User: What does this 63-residue minibinder cover on its target, the catalytic domain of a lytic transglycosylase from unclassified Halomonas? These are the two chains I'm starting from.

Target sequence: MKASKILSALAVASTLTAFPLSASASLNHAQQSSLLSGTMYEAPARAHNIDPLLLYSVALAESAWRGANDGEIQPWPYTLRVVSEPGNYQPDLSAAQSELQGYLERYTSIDIGLMQVNSRYHGHRVSSLAELLIPEKNLLVGAEILRETIDSAPNDLQLGIGRYHHWSDEVRARSYGARILAIYNNLLQVLK
Starting binder sequence: MKTIPQKLTEYYEELSEKHKDVLEEVMKKHGVSFDRVVAKAVLFAGPDETPEEIKEKLEEYLK

A model of the two together, with the target as the first chain:
């Protein structure tokens, strides 16, 4: 009789899954404040309650470029992509604006800037698509989208992150989400 | 004091040299450029991962 109550207590105590899930859901707030402090990622991320390191991880996955002359690997603000062409990396804002104008004459779906914000699905978020070539504006819009996709799957962070890139295709969304979380975890080690 | 891009670039170069044989194998198998394979490996490979683990991650993301 008392042995069954002890086993029931141990089974209830095994709700440690709630603690690990809660720790996992908040695991990055303290690290968030220290690793990306002072960067342009901090304010846009905080505006939408996103871990700046998560925002940086997405920006890396979307627009990382080394540059033409063995430059440093970083998210690149002057990045344009369409399905039918290679990624297009421009040296400055003026050159990128010219390329965007050319793409707009030929394409309706263009991924723009640091977060690769799509013109067809997200163009309504800005007054002009050229605004998405401005780094701080792109990050703010990208963080807004990422917050919305995370909130669409509040109990499944991997799926929510993945929906940033693949809203309706769950298999592809989970693959993307896993990639972002892997980048995130590597950055925790590399940037400390 | 190193910047974030400097730290990432150093990590990328260290990882690329450490796993050169695996990266060359994957490039040959899939017909992809060095920059595409190496950038993906650096961005999501941990410092303690084995050549086999890195190869598995690359195969998953190249398909």
């Amino acid at each position: 009789m008392k042995a069954s109550k002890i086993l029931s207590a141990l089974a209830v105590a095994s709700t440690l899954t709630a603690f690990p899930l809660s720790a996992s859901a908040s695991l990055n707030h303290a690290q968030q404040s220290s690793l990306l402090s002072g960067t342009m990622y901090e304010a846009p991320a905080r505006a939408h309650n996103i871990d700046p390191l998560l925002l940086y991880s997405v920006a890396l996955a979307e627009s990382a470029w080394r540059g033409a002359n063995d430059g440093e690997i970083q998210p690149w603000p002057y990045t344009l992509r369409v399905v039918s062409e290679p990624g297009n990396y421009q040296p400055d804002l003026s050159a990128a604006q010219s390329e965007l104008q050319g793409y707009l004459e030929r394409y309706t779906s263009i991924d723009i800037g640091l977060m690769q914000v799509n013109s067809r699905y997200h163009g309504h978020r800005v007054s002009s698509l050229a605004e998405l070539l401005i780094p701080e504006k792109n990050l703010l819009v990208g963080a807004e989208i990422l917050r919305e996709t995370i909130d669409s799957a509040p109990n499944d962070l991997q799926l929510g992150i993945g929906r940033y890139h693949h809203w309706s295709d769950e298999v592809r969304a989970r693959s993307y989400g896993a990639r972002i979380l892997a980048i995130y975890n590597n950055l925790l080690q590399v940037l400390k | 004091m190193k910047t974030i891009p400097q730290k990432l670039t150093e990590y990328y170069e260290e990882l690329s040299e450490k796993h050169k044989d695996v990266l060359e194998e994957v490039m040959k198998k899939h017909g992809v450029s060095f920059d595409r394979v190496v950038a993906k490996a650096v961005l999501f490979a941990g410092p303690d991962e084995t050549p086999e683990e890195i190869k598995e991650k690359l195969e998953e993301y190249l398909k």

Expert: It covers a mostly greasy surface with a few polar and charged points. On the target, helix residues Y56, L60, I183, L187, V190 and L191 supply much of the hydrophobic area. Beside them, strand residues A64, R66, I73 and Q74 form an edge, with E72 adding negative charge and R66 positive charge. R179 and N186 are further polar points among the helices.

The binder is three helices. In helix 1, I4 packs against target Y56 and L191, L8 against Y56 and L60, and Y12 against R66 and I73. The K7 side chain hydrogen-bonds with the backbone of target L191, T9's does so with the backbone of I73, and E13 forms a salt bridge with R66. In helix 2, L43 sits on target L60 and I183, and F44 on A182. Y61, in helix 3, rests on R179.

The structures and the rankings alike are computed: each verdict condenses how a prediction model sees the interface, and none is a laboratory measurement.

User: Take the loop after helix 2 first. What does A45→E do to the starting template?

Expert: Predicted binding is essentially unchanged, so the template stays as it is. A45 has little side chain, but its backbone hydrogen-bonds with target N186. With E45 that bond is gone, and the longer, charged side chain only grazes target A182. Binder L43 also loses its packing on I183. Those losses might suggest a decline, yet the ranking doesn't show one, and the contacts don't explain why.

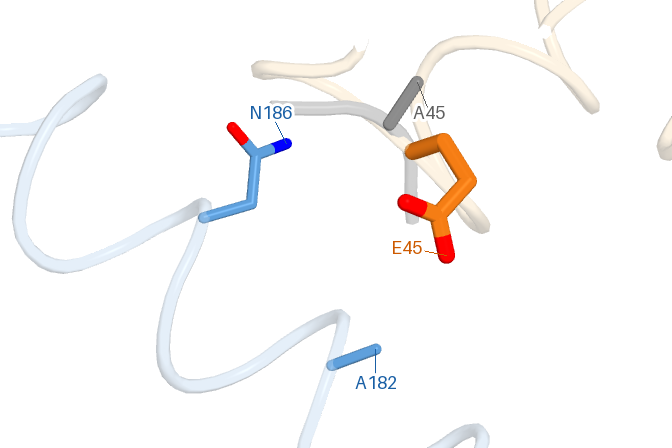
Close-up of A45→E, with the old side chain in gray, the new one in orange, and target residues A182 and N186 in blue. These views use one predicted model apiece and draw its polar contacts as dashes; the text goes by what most predictions agree on, which may be fewer bonds.

User: Now two changes together: Y12→W in helix 1 + A45→T in the loop. How does that step fare?

Expert: It ranks better, and both changes enter the template. W12 stays on the same target residues as Y12, R66 and I73, but brings a larger aromatic surface. T45 keeps the backbone hydrogen bond with target N186. Nearby, binder L8 now reaches I73 but leaves Y56, T9 packs on E72, and K7 loses its hydrogen bond with the backbone of L191. The broader ring plausibly helps cover I73, but the two changes arrive together, so neither can claim the gain.

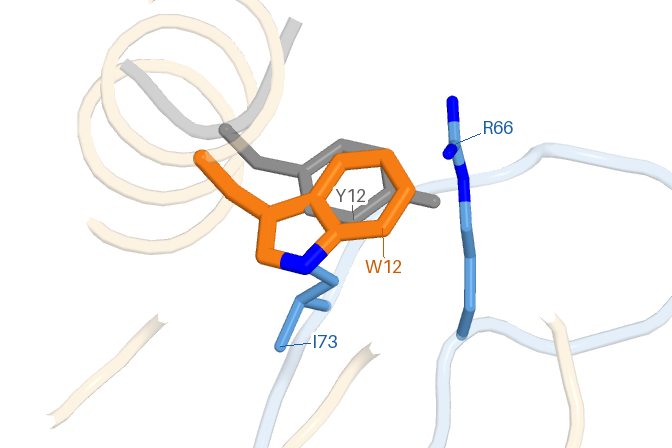
Close-up of Y12→W beside target residues R66 and I73.

User: Helix 3 has a glutamate near the edge of the interface. What happens with E60→K?

Expert: This variant is inferior by the score, and the template keeps E60. The change reverses the side chain's charge, but both E60 and K60 make only marginal contact with target S175. With so little difference at the interface, the contacts offer no clear reason for the drop.

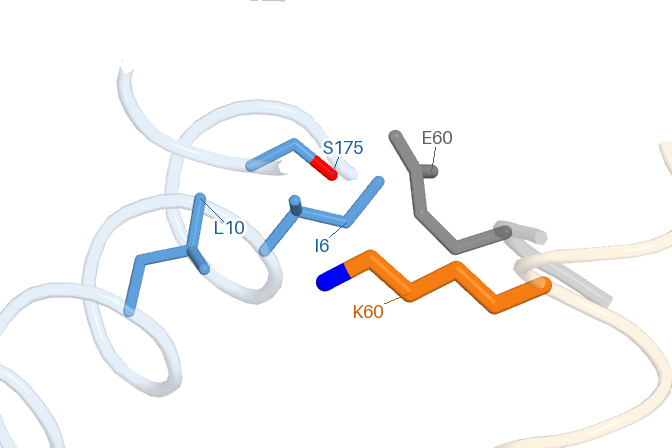
Close-up of E60→K, with target residues I6, L10 and S175 drawn.

User: Next is K40→A in helix 2 + T45→A in the loop. What does removing both side chains do?

Expert: Predicted affinity falls sharply, and the template is kept. K40's side chain hydrogen-bonds with the backbone of target A61 and packs on A64, although its positive charge also lies near target R81. A40 has no lasting contact. At the loop, T45's backbone bond with target N186 disappears, leaving A45 at the margin, and L43's backbone loses its bond with N186 too.

The whole binder shifts in the prediction. K7 regains its bond with the backbone of L191 and P47 reaches Q189, but L8 leaves I73. Losing K40's long, polar side chain may contribute, though this step can't separate it from the loop change.

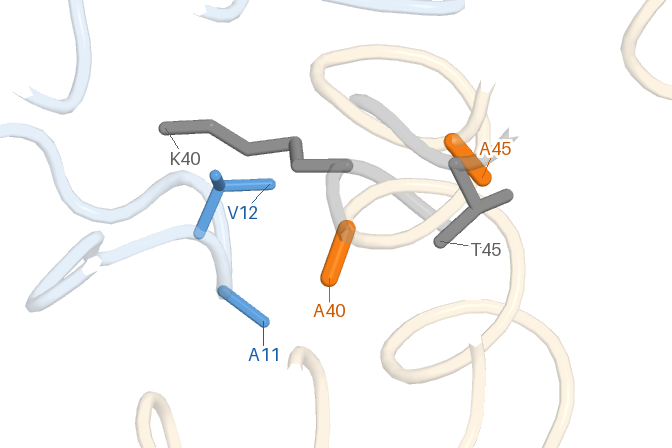
Close-up of K40→A + T45→A, with the old binder laid onto the new pose and target residues A11 and V12 drawn.

User: F44 faces the target from helix 2. Can a smaller greasy residue do its job, as in F44→L?

Expert: Not according to the prediction: F44→L ranks worse, so F44 remains. In the template, the phenylalanine packs on target R179 and I183. L44 keeps R179 but loses I183. Elsewhere, K7 regains its hydrogen bond with the backbone of L191, while L8 gives up I73. Leucine is hydrophobic too, but it is smaller and has no aromatic ring, which probably leaves this patch less well covered.

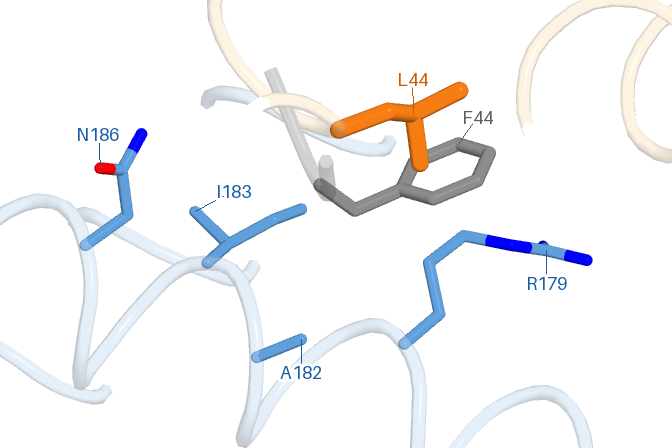
Close-up of F44→L among target residues R179, A182, I183 and N186.

User: Then what about a longer, flexible side chain at the same place, F44→M?

Expert: It too is predicted to weaken binding, and the template doesn't change. M44 still packs on both R179 and I183 of the target, and its backbone even gains a hydrogen bond with N186. The contact list alone would not predict a loss. What methionine shares with leucine is the lack of an aromatic ring, so the ring itself may matter here.

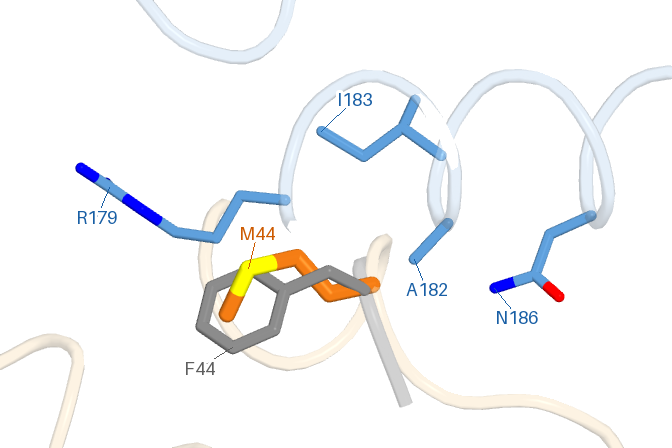
Close-up of F44→M among target residues R179, A182, I183 and N186.

User: Consider A39→L in helix 2 + K63→Q at the very end of the binder. Does the pair help?

Expert: Predicted binding is improved, and the template now carries L39 and Q63. A39 has no steady contact with the target, whereas L39 packs on A64 and R66. Residue 63 touches nothing consistently before or after. Leucine's larger hydrophobic side chain is a reasonable explanation for the gain, but the K63 change was not tested separately, so its share is unknown.

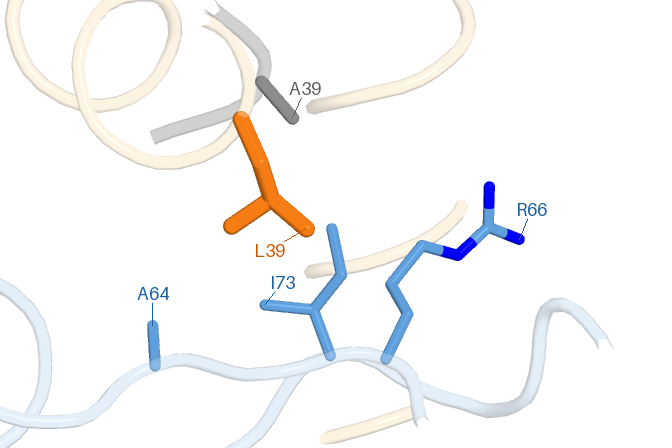
Close-up of A39→L near target residues A64, R66 and I73.

User: Tryptophan is now at position 12. What if E13, right beside it, also becomes one: E13→W?

Expert: The step is inferior to the template, which keeps E13. That glutamate forms a salt bridge with target R66, while W13 only brushes against the arginine. Binder D35 takes up a salt bridge with R66 instead, but the ranking still falls. A neutral ring can't replace the negative charge that pairs with R66, which likely accounts for some of the loss.

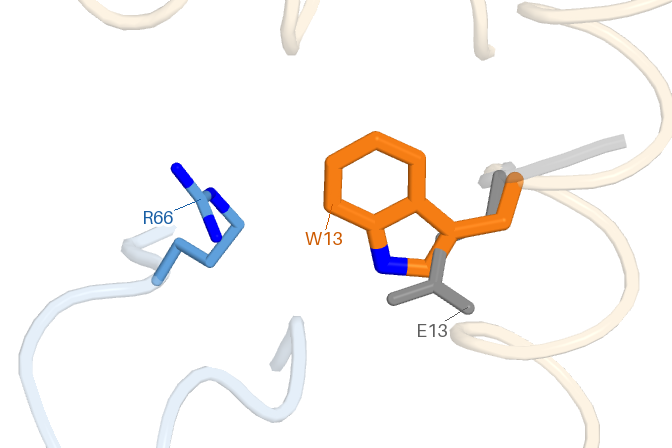
Close-up of E13→W facing target residue R66.

User: Q6 lies early in helix 1. What does a hydrophobic side chain do there, with Q6→L?

Expert: Predicted affinity drops by a large margin, and Q6 stays in the template. Q6 itself is only at the fringe of target E72. With L6, the model no longer settles on a reliable placement for the binder, so there are no new contacts to interpret. Leucine lacks glutamine's polar group, which may suit the neighborhood of a charged glutamate less well, but such a slight contact doesn't explain so large a fall.

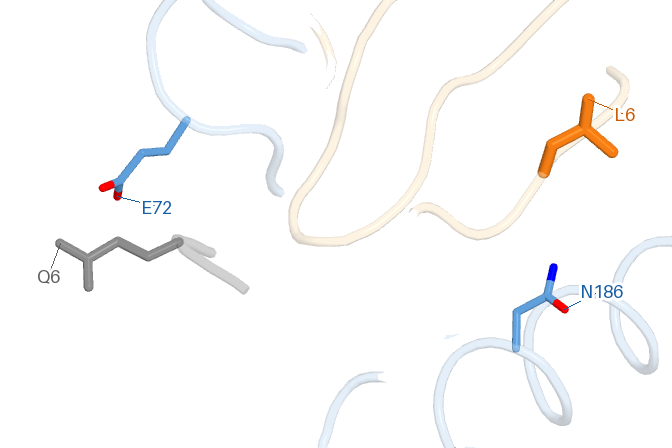
Close-up of Q6→L, with the variant laid onto the earlier pose and target residues E72 and N186 drawn.

User: Does an aromatic residue with a hydroxyl behave differently there, as in Q6→Y?

Expert: No, Q6→Y also ranks far worse, and the template is unchanged. Again the binder's placement becomes uncertain, so Y6 can't be assigned dependable contacts. Tyrosine has a polar hydroxyl but is still less polar overall than glutamine. Both replacements therefore fit a preference for a more polar side chain near target E72, though that remains a tentative reading.

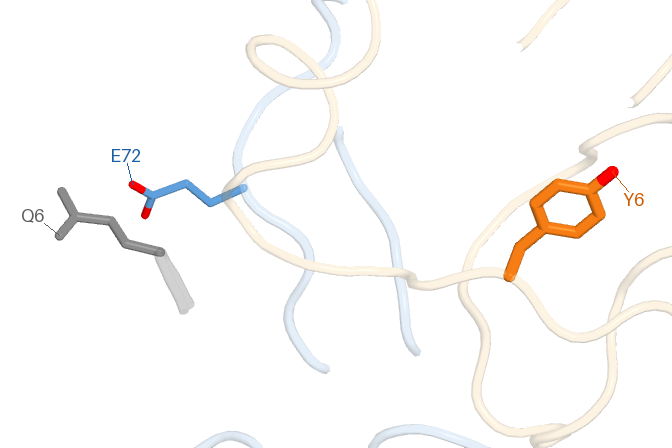
Close-up of Q6→Y, with the variant laid onto the earlier pose and target residue E72 drawn.

User: One turn further along helix 1, what about K7→P + L8→V?

Expert: This pair is predicted to weaken binding severely, so K7 and L8 are retained. In the template, K7 packs on target L191 and L8 on L60 and I73. After the changes, the model gives no trustworthy position for the binder. Proline tends to disrupt the middle of a helix, which could disturb the whole contact face. Valine is also smaller than leucine, and the step doesn't tell the two effects apart.

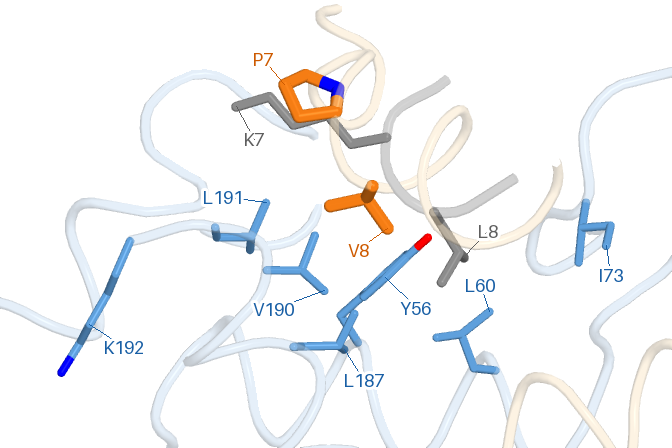
Close-up of K7→P + L8→V, with target residues Y56, L60, I73, L187, V190, L191 and K192 drawn.

User: Back to two charged positions: K40→M in helix 2 + E60→Q in helix 3. Where does this land?

Expert: It ranks below the template, which keeps both original residues. K40 hydrogen-bonds through its side chain with the backbones of target A61 and E62 and packs on A61, S63 and A64, while still lying near the like charge of R81. M40 holds none of this steadily. E60's hydrogen bond with target S175 is lost with Q60.

The binder also shifts. K7 regains its bond with the backbone of L191 and V42's backbone bonds with N186, but Y11 leaves N186 and L39 leaves R66. Methionine can't supply lysine's charge, a plausible part of the loss, but the changes come as a pair.

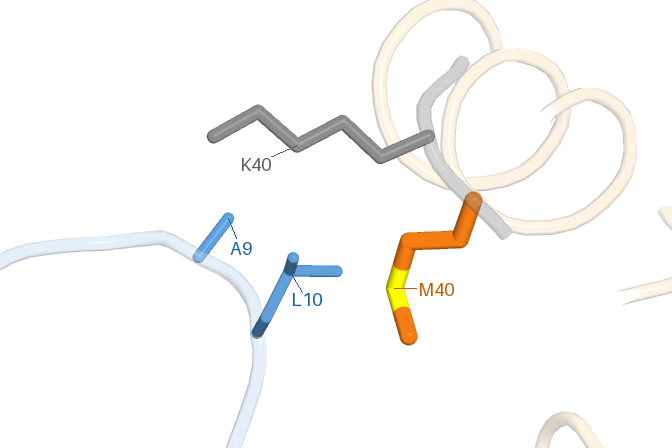
Close-up of K40→M, with the old binder laid onto the new pose and target residues A9 and L10 drawn.

User: How about T9→Y + Y11→L, which moves the aromatic ring along helix 1?

Expert: The pair is inferior by the score, and the template holds. T9 packs on target E72, and its side chain hydrogen-bonds with the backbone of I73. Y9 spreads over R66, G71, E72 and I73 but loses that bond, though P5's backbone gains one with the backbone of I73. L11 keeps V190 and loses N186. Binder E13 also gives up its salt bridge with R66. Wider packing at position 9 may not repay these polar losses, but the effects of the two changes remain entangled.

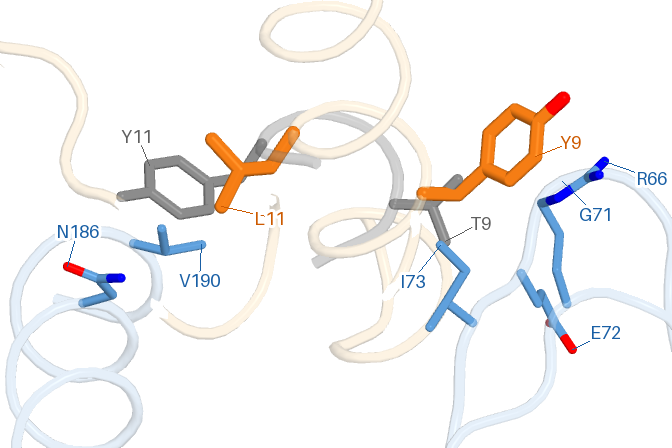
Close-up of T9→Y + Y11→L, with target residues R66, G71, E72, I73, N186 and V190 drawn.

User: The template has changed since E60→K was first tried. What does the same change do now, with L39 and Q63 present?

Expert: This time it ranks better, and K60 joins the template. E60 hydrogen-bonds with target S175 and K60 has no steady contact, so the gain doesn't come from a new bond at this site. Elsewhere, K7 regains its hydrogen bond with the backbone of L191 and L8 packs on L191. Against that, Y11 leaves N186, L39 leaves R66, and K40 loses its bond with A61 and sits near the like charge of R179.

The contacts don't settle why the verdict reverses. The lesson is that a change's predicted effect can depend on the rest of the binder.

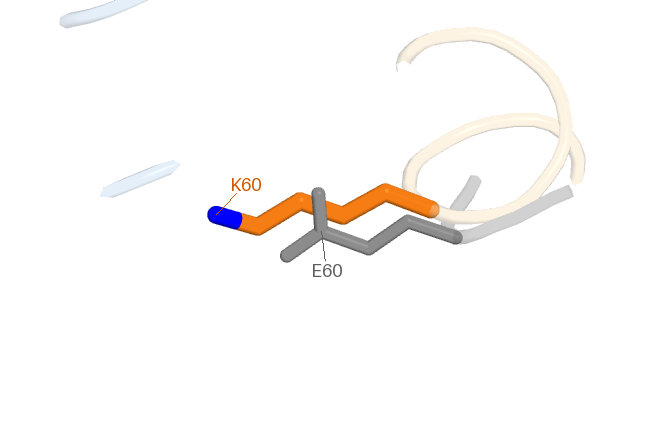
Close-up of E60→K, with the old binder laid onto the new pose and no target residue near enough to be drawn.

User: What about a charge reversal away from the target, R36→E in helix 2?

Expert: Predicted binding is reduced, and R36 stays. Neither R36 nor E36 has a lasting contact with the target. The recorded differences are elsewhere: L8 loses I73, and K40 is no longer close to R179. An effect through the binder itself is possible, but the contacts don't establish one.

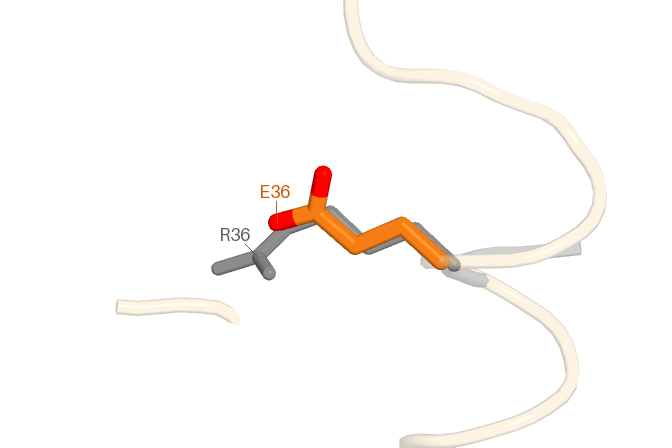
Close-up of R36→E, with no target residue near enough to be drawn.

User: And a very conservative change in the loop before helix 2, V32→I?

Expert: Even this ranks worse, so V32 remains in the template. Neither side chain steadily touches the target. L8 loses L191, K40 moves away from R179, and Y61's backbone loses its hydrogen bond with R179. Isoleucine is slightly larger than valine, which might disturb the binder locally, but that can't be read from these contacts.

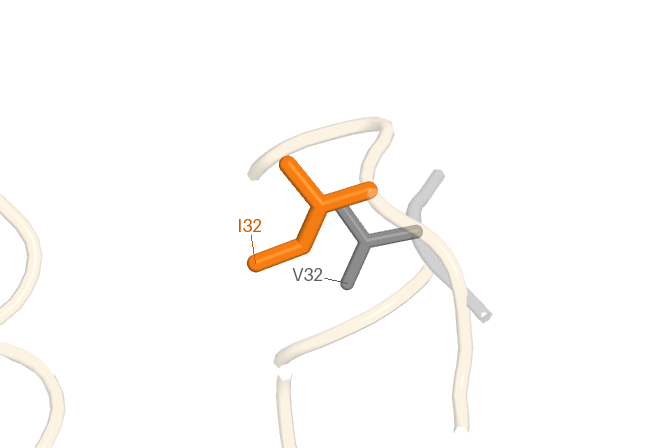
Close-up of V32→I, with no target residue near enough to be drawn.

User: Finally, two subtle changes in the interface: L43→I + Y61→F. Are they interchangeable with the originals?

Expert: The prediction says no: affinity falls steeply, and the template keeps L43 and Y61. I43 preserves the packing on target L60 and I183 and the backbone hydrogen bond with N186. F61 keeps its backbone bond with R179 and its packing on A182, but no longer packs on R179. L39 also loses A64. Removing tyrosine's polar hydroxyl may matter beside R179, but these modest differences don't account for such a large fall, and the pair leaves the responsible change unidentified.

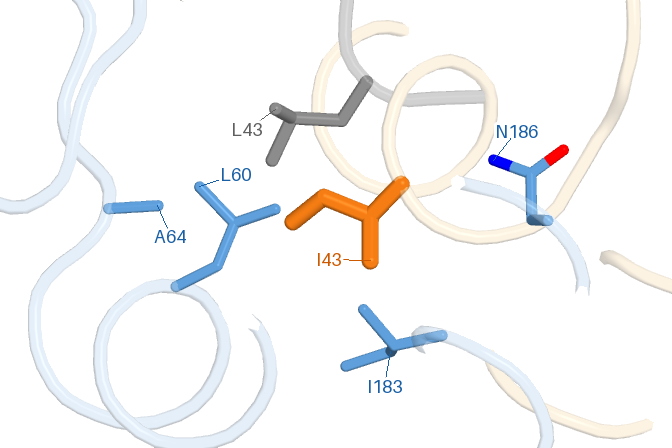
Close-up of L43→I, with target residues L60, A64, I183 and N186 drawn.

User: So which binder comes out on top, and how does it compare with the start?

Expert: The best is the template after the second E60→K step. It carries Y12→W, A39→L, A45→T, E60→K and K63→Q, and it ranks far better than the starting binder, with a confidently predicted interface.

Final binder sequence: MKTIPQKLTEYWEELSEKHKDVLEEVMKKHGVSFDRVVLKAVLFTGPDETPEEIKEKLEKYLQ

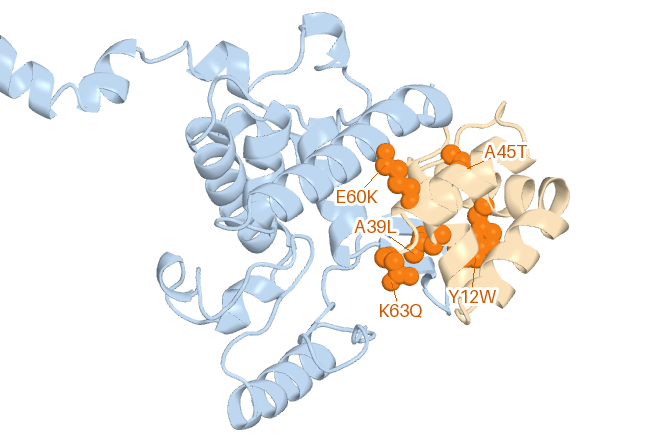
The whole final complex, with the target in pale blue, the binder in pale orange, and side chains that differ from the start shown as orange spheres.

User: What, then, does this target want from a binder?

Expert: The predictions favor a hydrophobic face on helices 1 and 2, bordered by well-placed polar groups. In the final binder, I4 and L8 cover the greasy area around target Y56, L60, I73 and L191, while L43 packs on L60 and I183. W12 offers a broad aromatic surface to R66 and I73, and L39 packs on A64. Both newcomers come from improved pairs, so their separate value is likely but unproven.

Position 44 gives a clearer signal: phenylalanine is favored over both leucine and methionine beside R179 and I183. At position 13, a negative charge facing R66 is favored over tryptophan. Position 6 favors glutamine over leucine or tyrosine, even though its contact with E72 is slight.

Other positions call for caution. K7 and T9 can bond with the target's backbone, and K40 does so in some templates, but their replacements were all tested in pairs. The same doubt covers L43 and Y61. In the loop, T45 keeps a backbone bond with N186, though losing that bond in the first step leaves the ranking level.

The predictions advise against proline within helix 1, greasy replacements at position 6, and trading F44's ring for a flexible chain. They also warn against assuming that residues away from the target are free to change, since R36→E and V32→I both rank worse. Finally, E60→K deserves retesting whenever its surroundings change: it ranks worse in one template and better in another.